Interviewer: How does a helical binder cover a sheet of greasy side chains while suiting the polar and charged groups around it? That is the problem posed by this site on an LpdD-like chaperone-like domain-containing protein from Bacillota.

The target is: MIKNLFFAAGEGKHRVQLQATLTGEGIIISLFGGEKPHVGAVVLSIPRPSLADPGRLSCTSTVVPRLGHKDDEIAKPLAEELAKASGQPVVVVAGLHVERAQAEDINLLVENSRQAMQQLLNNLKSYLKINANFR

The starting 73-residue minibinder is: GEEELEEYYQQALKTYRLVLRLAETMYESMLEAGNGNPEVKEFAEEIREAMKIAAERQFQKMLQEALEDLEEQ

Here is the predicted structure of the unmutated complex.
């Protein structure tokens, strides 16, 4: 059974919304915010056993940039963290845009994206248990 | 060994197929939410295509990694 969770952080034109779709075998993240929604990047992160330390997970990530370099820079670390924490493949679709963005605007989008993801990560095990029980 | 390589290939293929399913799942969900809006459909198609490209590139990476491991043995 597919489960959708919604998180948000920030205000106004810097508000970021994160939708997590839990499928039981993979996680889709929609990360959108700013003034004009669009697809700026897609990041796929696949967890893998670490060759150097078999008791730990690492991951392999692939980035497909569509627009703005900054969307993939924001999305990739979040996708990797979630993939390692969940043990599942993660796809992040990111579209974060502020017109004529200054460095401060970018920093706020980065911080708000991290805060939205942290809300998911804080209770991740519980959310995954709920999704599995819906089978 | 050859058994480890086969298992790795099967896992890579399973992952590839999974991501294709995730792409279709998101596409269908967006179409349903969009209720015939052509801008939503175009947006959903763009996302699905990007996810498929990501899946193909990831699969190729995993195959290349497996070939490099075989050459080192």
């Amino acid at each position: 059974m597919i489960k959708n969770l919604f998180f948000a952080a920030g205000e106004g034109k810097h508000r970021v919304q994160l939708q997590a779709t839990l499928t039981g075998e993979g996680i889709i993240i929609s990360l959108f915010g700013g003034e004009k929604p669009h697809v700026g990047a897609v990041v796929l992160s696949i967890p893998r056993p670490s060759l150097a330390d078999p008791g730990r997970l690492s991951c392999t990530s692939t980035v497909v940039p569509r627009l703005g370099h900054k969307d993939d820079e924001i999305a990739k670390p979040l996708a990797e963290e979630l993939a390692k924490a969940s043990g599942q493949p993660v796809v992040v679709v990111a579209g974060l845009h502020v017109e004529r963005a200054q460095a401060e605007d970018i920093n706020l989008l980065v911080e708000n994206s991290r805060q939205a993801m942290q809300q998911l990560l804080n209770n991740l095990k519980s959310y995954l248990k709920i999704n599995a029980n819906f089978r | 060994g050859e058994e480890e390589l086969e298992e790795y290939y099967q896992q890579a293929l399973k992952t590839y197929r999974l991501v294709l399913r995730l792409a279709e799942t998101m596409y269908e969900s967006m179409l349903e939410a969009g209720n015939g809006n052509p801008e939503v459909k175009e947006f959903a198609e763009e996302i699905r295509e990007a996810m498929k490209i990501a899946a193909e590139r990831q699969f190729q990476k995993m195959l290349q990694e497996a070939l490099e491991d075989l050459e080192e043995q």

Designer: It lays two helices against those strands. All structures and binding outcomes here are computed, not measured. Every substitution is in the binder, and each mutant is compared with the parent, the best design so far.

Interviewer: A55, in helix 2, only grazes target L44. Is A55L predicted to bind better or worse?

Designer: Far worse. No reliable bound arrangement emerges, perhaps because leucine has too little room.

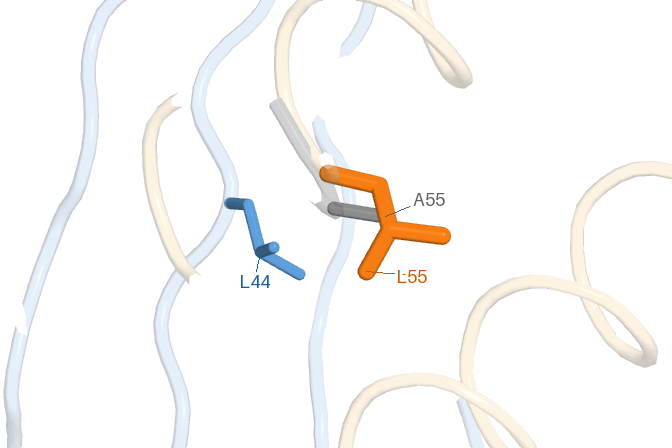
A55L beside target L44, with the old side chain gray, the new one orange and target residues blue. Dashes in these pictures mark polar contacts in a single prediction; only those that persist from model to model count as bonds in the text.

Interviewer: Y8, in helix 1, rests against target R48 and hydrogen-bonds to it. Is Y8F a predicted gain in binding?

Designer: No, it's neutral, so the parent stays. Phenylalanine makes no lasting contact, suggesting the tyrosine's interaction contributes little.

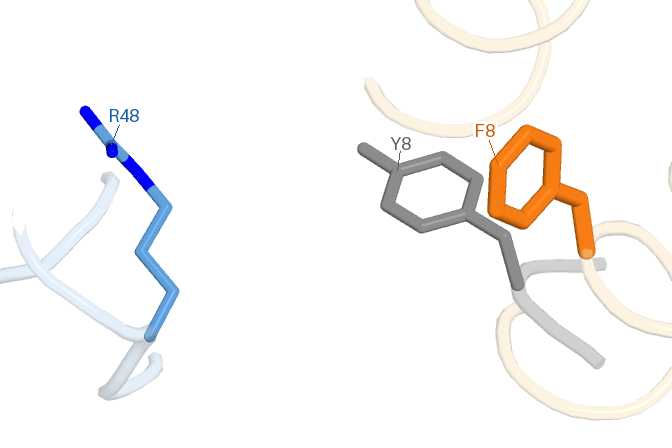
Y8F beside target R48.

Interviewer: Take L22S, Q58I, K61N and E65D together. L22 touches target T23, G26 and I28; Q58 and K61 hydrogen-bond along target T60 to T62; E65 pairs with target R48. What happens to predicted affinity?

Designer: It falls sharply, leaving no trustworthy pose. Losing both nonpolar and polar contacts could explain that, but no substitution can be singled out.

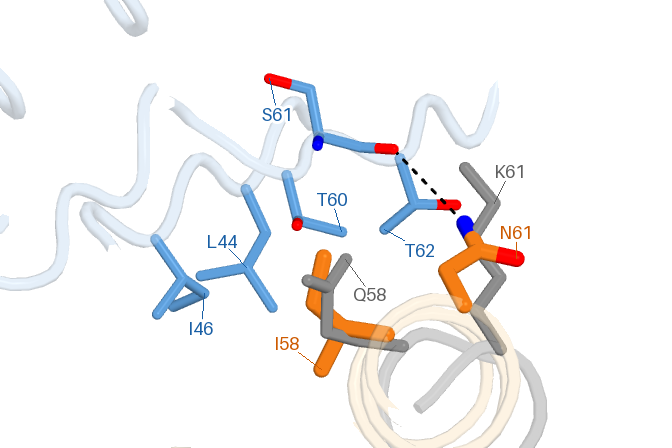
Q58I and K61N with target L44, I46, T60, S61 and T62.

Interviewer: Y8S, L18F, A50L and E65S come together. Y8 and E65 engage target R48, L18 meets target E25 and P89, and A50 meets target V42. Is the prediction better or worse?

Designer: Worse. F18 touches target E25 and G26, and L50 spans target V39, V42 and R66, but neither serine holds the target, and binder L22 and A54 lose contacts. Those losses may outweigh the additions.

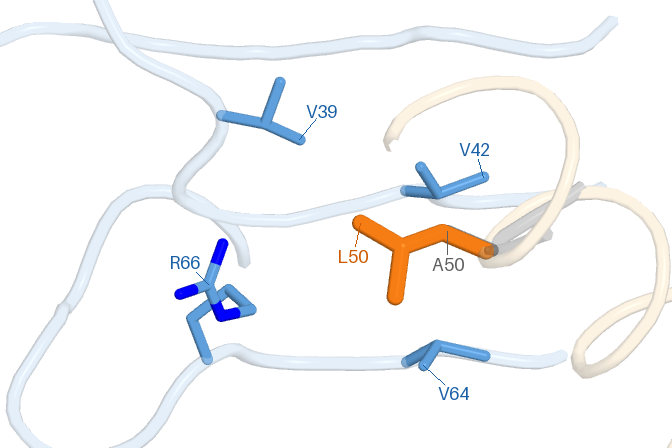
A50L with target V39, V42, V64 and R66.

Interviewer: Does L22Y alone, in helix 1 over target T23, G26 and I28, count as a predicted gain?

Designer: No, it's a large loss. Tyrosine hydrogen-bonds to target T23 and still touches target I28, but binder M26 loses its contact there. The ring probably disturbs neighboring packing.

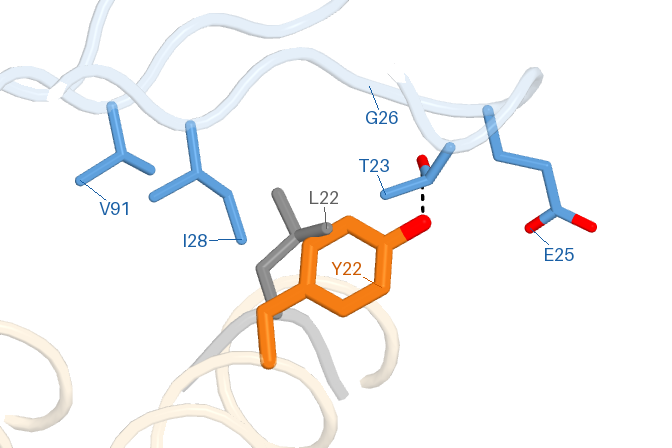
L22Y with target T23, G26 and I28.

Interviewer: T25, in helix 1, just brushes target I2. What does T25I do to modelled affinity?

Designer: It raises it, and this mutant becomes the parent. Isoleucine settles against target I2 and I28, which likely suit a hydrocarbon better than threonine's hydroxyl.

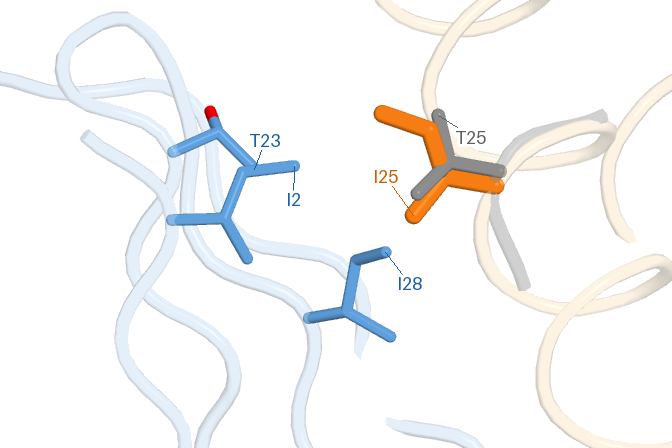
T25I with target I2, T23 and I28.

Interviewer: Suppose I'm considering ordering L22F, replacing the leucine on target T23, G26 and I28. Should I expect better or worse binding?

Designer: Worse, by prediction. Phenylalanine touches the same residues, so the contacts don't explain it. A rigid ring may simply fit less well.

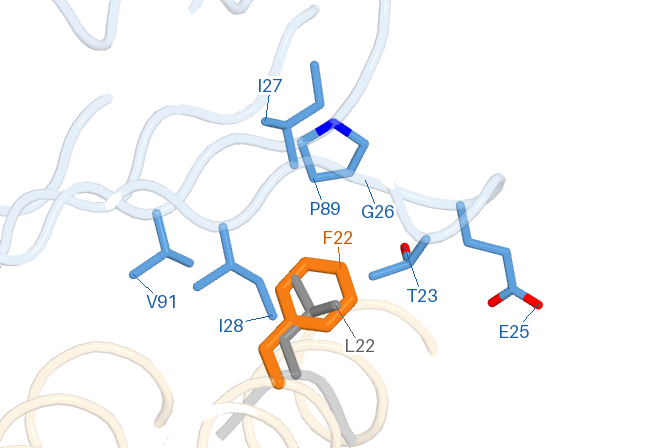
L22F with target T23, G26 and I28.

Interviewer: Q58, in helix 2, lies against target L44, I46 and T62 and hydrogen-bonds to target T60 and T62. Is Q58S expected to gain binding?

Designer: Yes, it's a predicted gain, and it's carried forward. Serine keeps only target L44, and binder R57 leaves target T62. Lost contacts don't explain a gain; possibly glutamine is cramped here.

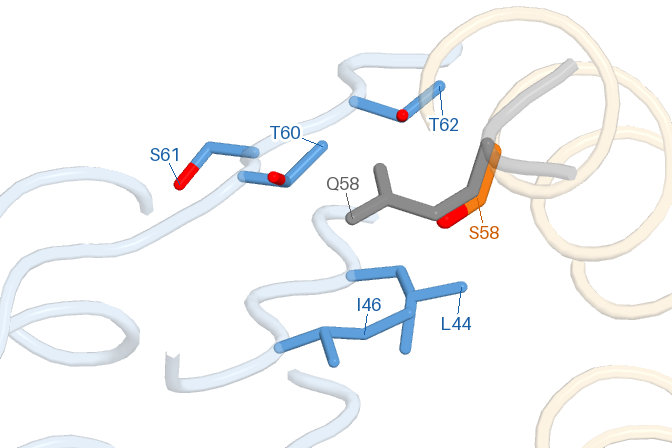
Q58S with target L44, I46, T60 and T62.

Interviewer: With S58 touching only target L44, what does S58R do to computed affinity?

Designer: It lowers it greatly. Arginine reaches target L44, I46 and T62, but binder I25, M26 and K61 lose contacts. Accommodating its bulk and charge may shift both helices.

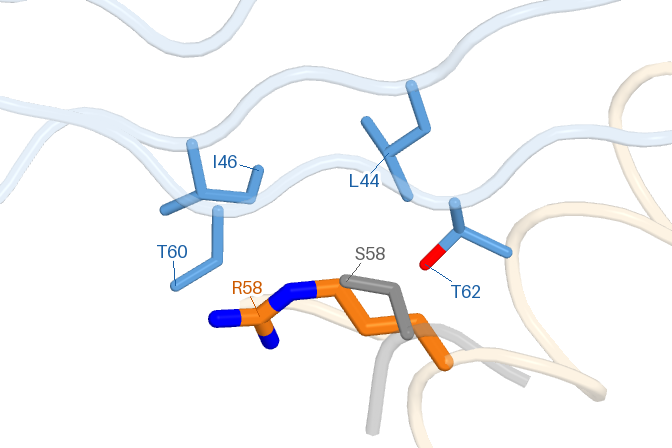
S58R with target L44, I46, T60 and T62.

Interviewer: A54, in helix 2, skims target V42, L44, T62 and V64. Is A54Q predicted to bind better or worse than the parent?

Designer: Far worse. Glutamine hydrogen-bonds to target V42 and T62 and presses against their neighbors, while binder M51 and S58 lose contacts. I suspect it wedges into a space suited to alanine.

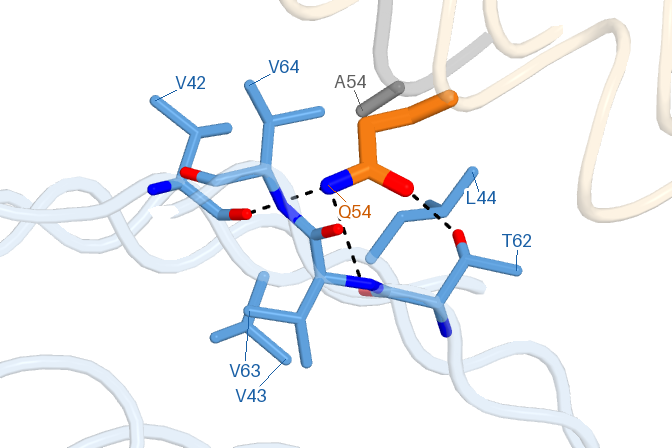
A54Q with target V42, L44, T62, V63 and V64.

Interviewer: Consider E46Y, I53V, K61R and E65K, along helix 2. E46 touches target V39, I53 target V64, K61 target T60 and S61, and E65 target R48 and T60. Is that a modelled gain?

Designer: No, it's a loss. Y46 adds target R66 and V53 keeps its partner, but R61 loses target T60 and K65 disengages. Reversing the charge beside target R48 is a plausible cause, though it isn't isolated.

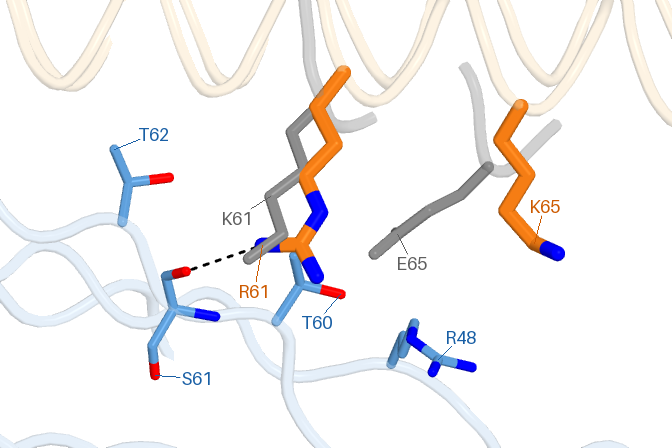
K61R and E65K with target R48, T60, S61 and T62.

Interviewer: How do L18N, M26F, F43V and A50E affect predicted affinity? L18 meets target E25 and P89, M26 target I28 and V93, F43 target F32 and the P37 to V39 loop, and A50 target V42.

Designer: They leave it about unchanged, so the parent stays. N18 keeps only target E25, F26 keeps methionine's partners, and V43 loses contact. E50 forms a salt bridge with target R66, which may offset the losses.

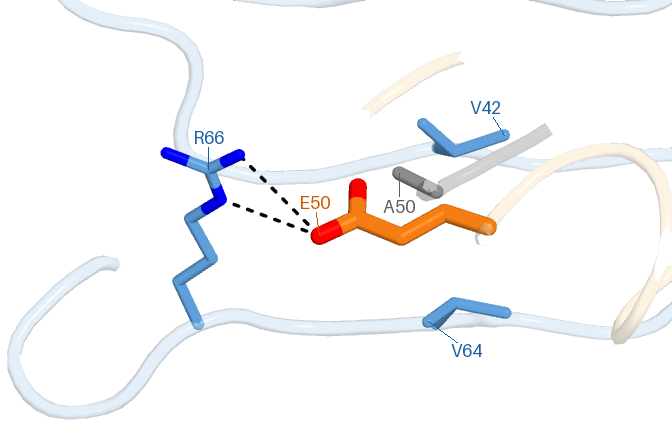
A50E with target V42, V64 and R66.

Interviewer: Would R21Y, M51L, S58A and K61R be expected to bind better or worse? R21 pairs with target E25, M51 covers target V91 and V93, S58 meets target L44, and K61 holds target T60 and S61.

Designer: Predicted binding drops steeply. Y21 loses the salt bridge, L51 trades target V93 for V42, A58 makes only glancing contact, and R61 loses the hydrogen bond to target S61. Any of these could contribute.

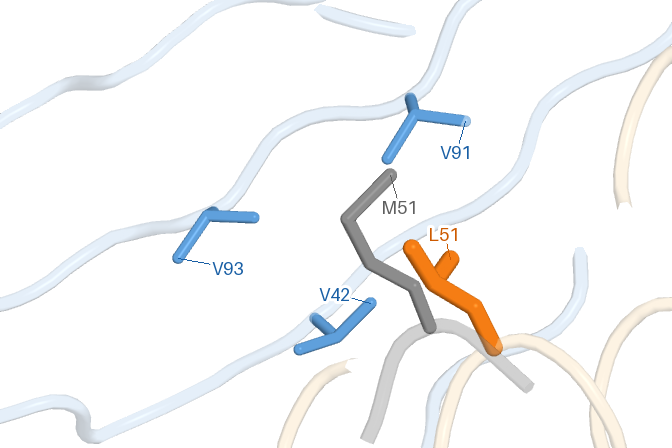
M51L with target V42, V91 and V93.

Interviewer: I25 rests on target I2 and I28. Should I25L count as a predicted gain?

Designer: No, it's neutral, and isoleucine stays. Leucine keeps only target I2, which suggests that nonpolar character matters more here than exact shape.

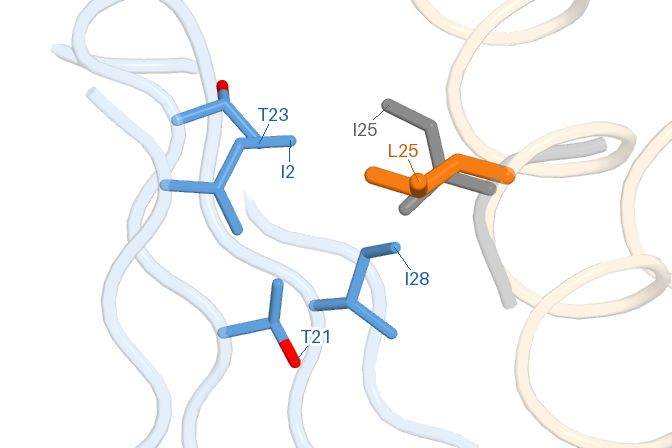
I25L with target I2, T21, T23 and I28.

Interviewer: L18, in helix 1, lies against target loop residues E25 and P89. What does L18W do to modelled affinity?

Designer: It lowers it sharply. Tryptophan extends to target G26, I28 and V91, while binder L22 and I25 lose contacts. It seems to intrude on their space.

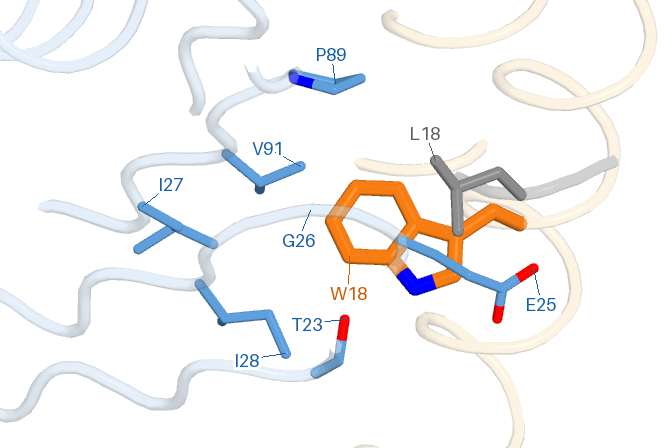
L18W with target E25, G26, I28, P89 and V91.

Interviewer: M26, in helix 1, covers target I28 and V93. Is the prediction for M26K better or worse?

Designer: Neither, it's about the same, so methionine stays. Lysine keeps target I28 and hydrogen-bonds to target S30. Its carbon chain probably stands in for methionine while its tip finds a polar partner.

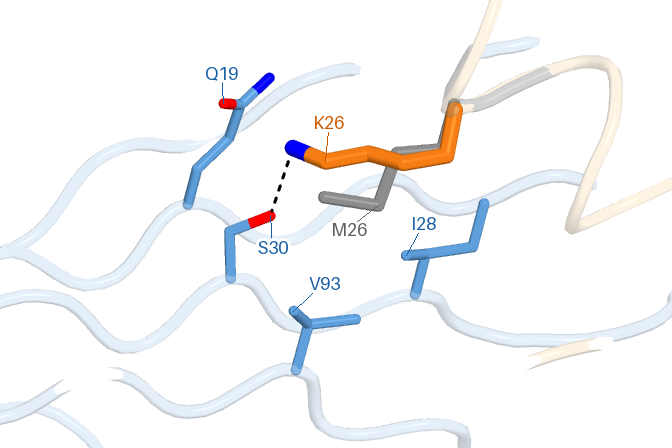
M26K with target I28, S30 and V93.

Interviewer: Is L18A, trimming the leucine on target E25 and P89, a computed gain?

Designer: No, it's neutral, and the parent is unchanged. Alanine keeps target E25 but loses P89, while binder I25 picks up target T23. Leucine's bulk appears dispensable.

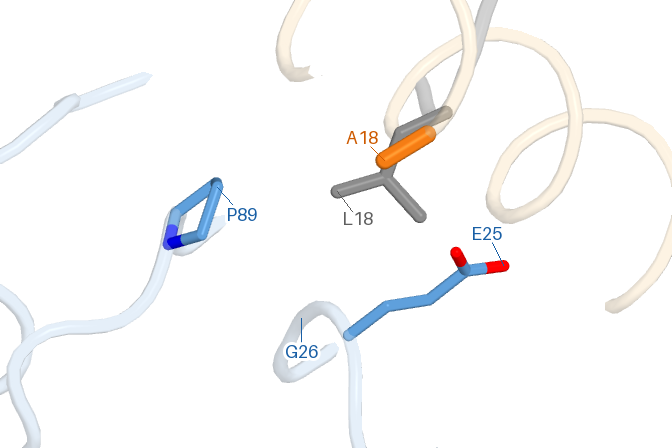
L18A with target E25, G26 and P89.

Interviewer: Combine L18A, L22M, S29L and A50L. L18 touches target E25 and P89, L22 target T23, G26 and I28, and A50 target V42, while S29 has no stable partner. What happens to predicted affinity?

Designer: It rises, and all four are kept. A18 retains target E25, M22 lies along target G26, I27, I28 and V91, L29 reaches target T21, and L50 spans target V39 and V42. Broader nonpolar coverage likely helps, though no single substitution can take the credit.

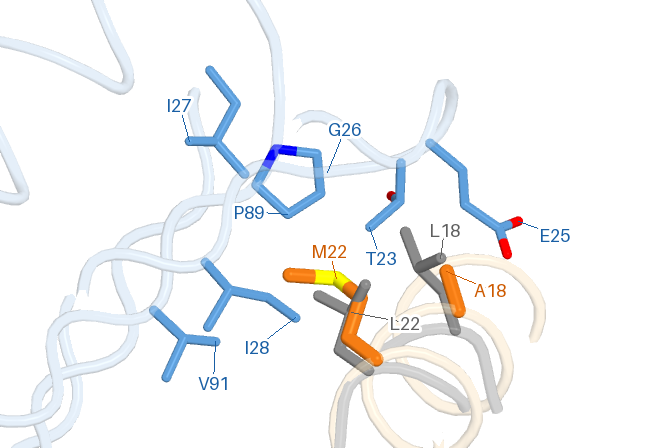
L22M and L18A with target E25, G26, I27, I28, P89 and V91.

Interviewer: Which design comes out best overall?

Designer: That one, carrying L18A, L22M, T25I, S29L, A50L and Q58S. It is predicted to bind far better than the start, with a confidently modelled interface.

Its sequence is: GEEELEEYYQQALKTYRAVLRMAEIMYELMLEAGNGNPEVKEFAEEIRELMKIAAERSFQKMLQEALEDLEEQ

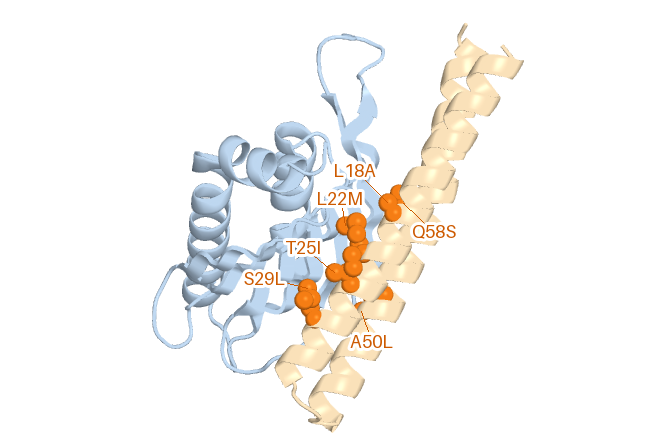
The final complex, with the target pale blue, the binder pale orange and side chains that differ from the start as orange spheres.

Interviewer: So what does this target want from a binder?

Designer: The predictions favor nonaromatic, hydrophobic side chains at binder positions 22 and 25, around target I28, and small ones at 54, 55 and 58, over target L44, with serine preferred at 58. Leucines at binder 29 and 50 extend the coverage, though they are supported only in combination. Binder I47 and M51 cover target valines, while R21, E46 and E65 pair with target E25, R66 and R48 respectively, but none of these is tested alone.

The predictions disfavor aromatic rings at binder 22, tryptophan at 18, and bulk at 54, 55 or 58. An extra hydrogen bond seems a poor trade when it unsettles the packing around it.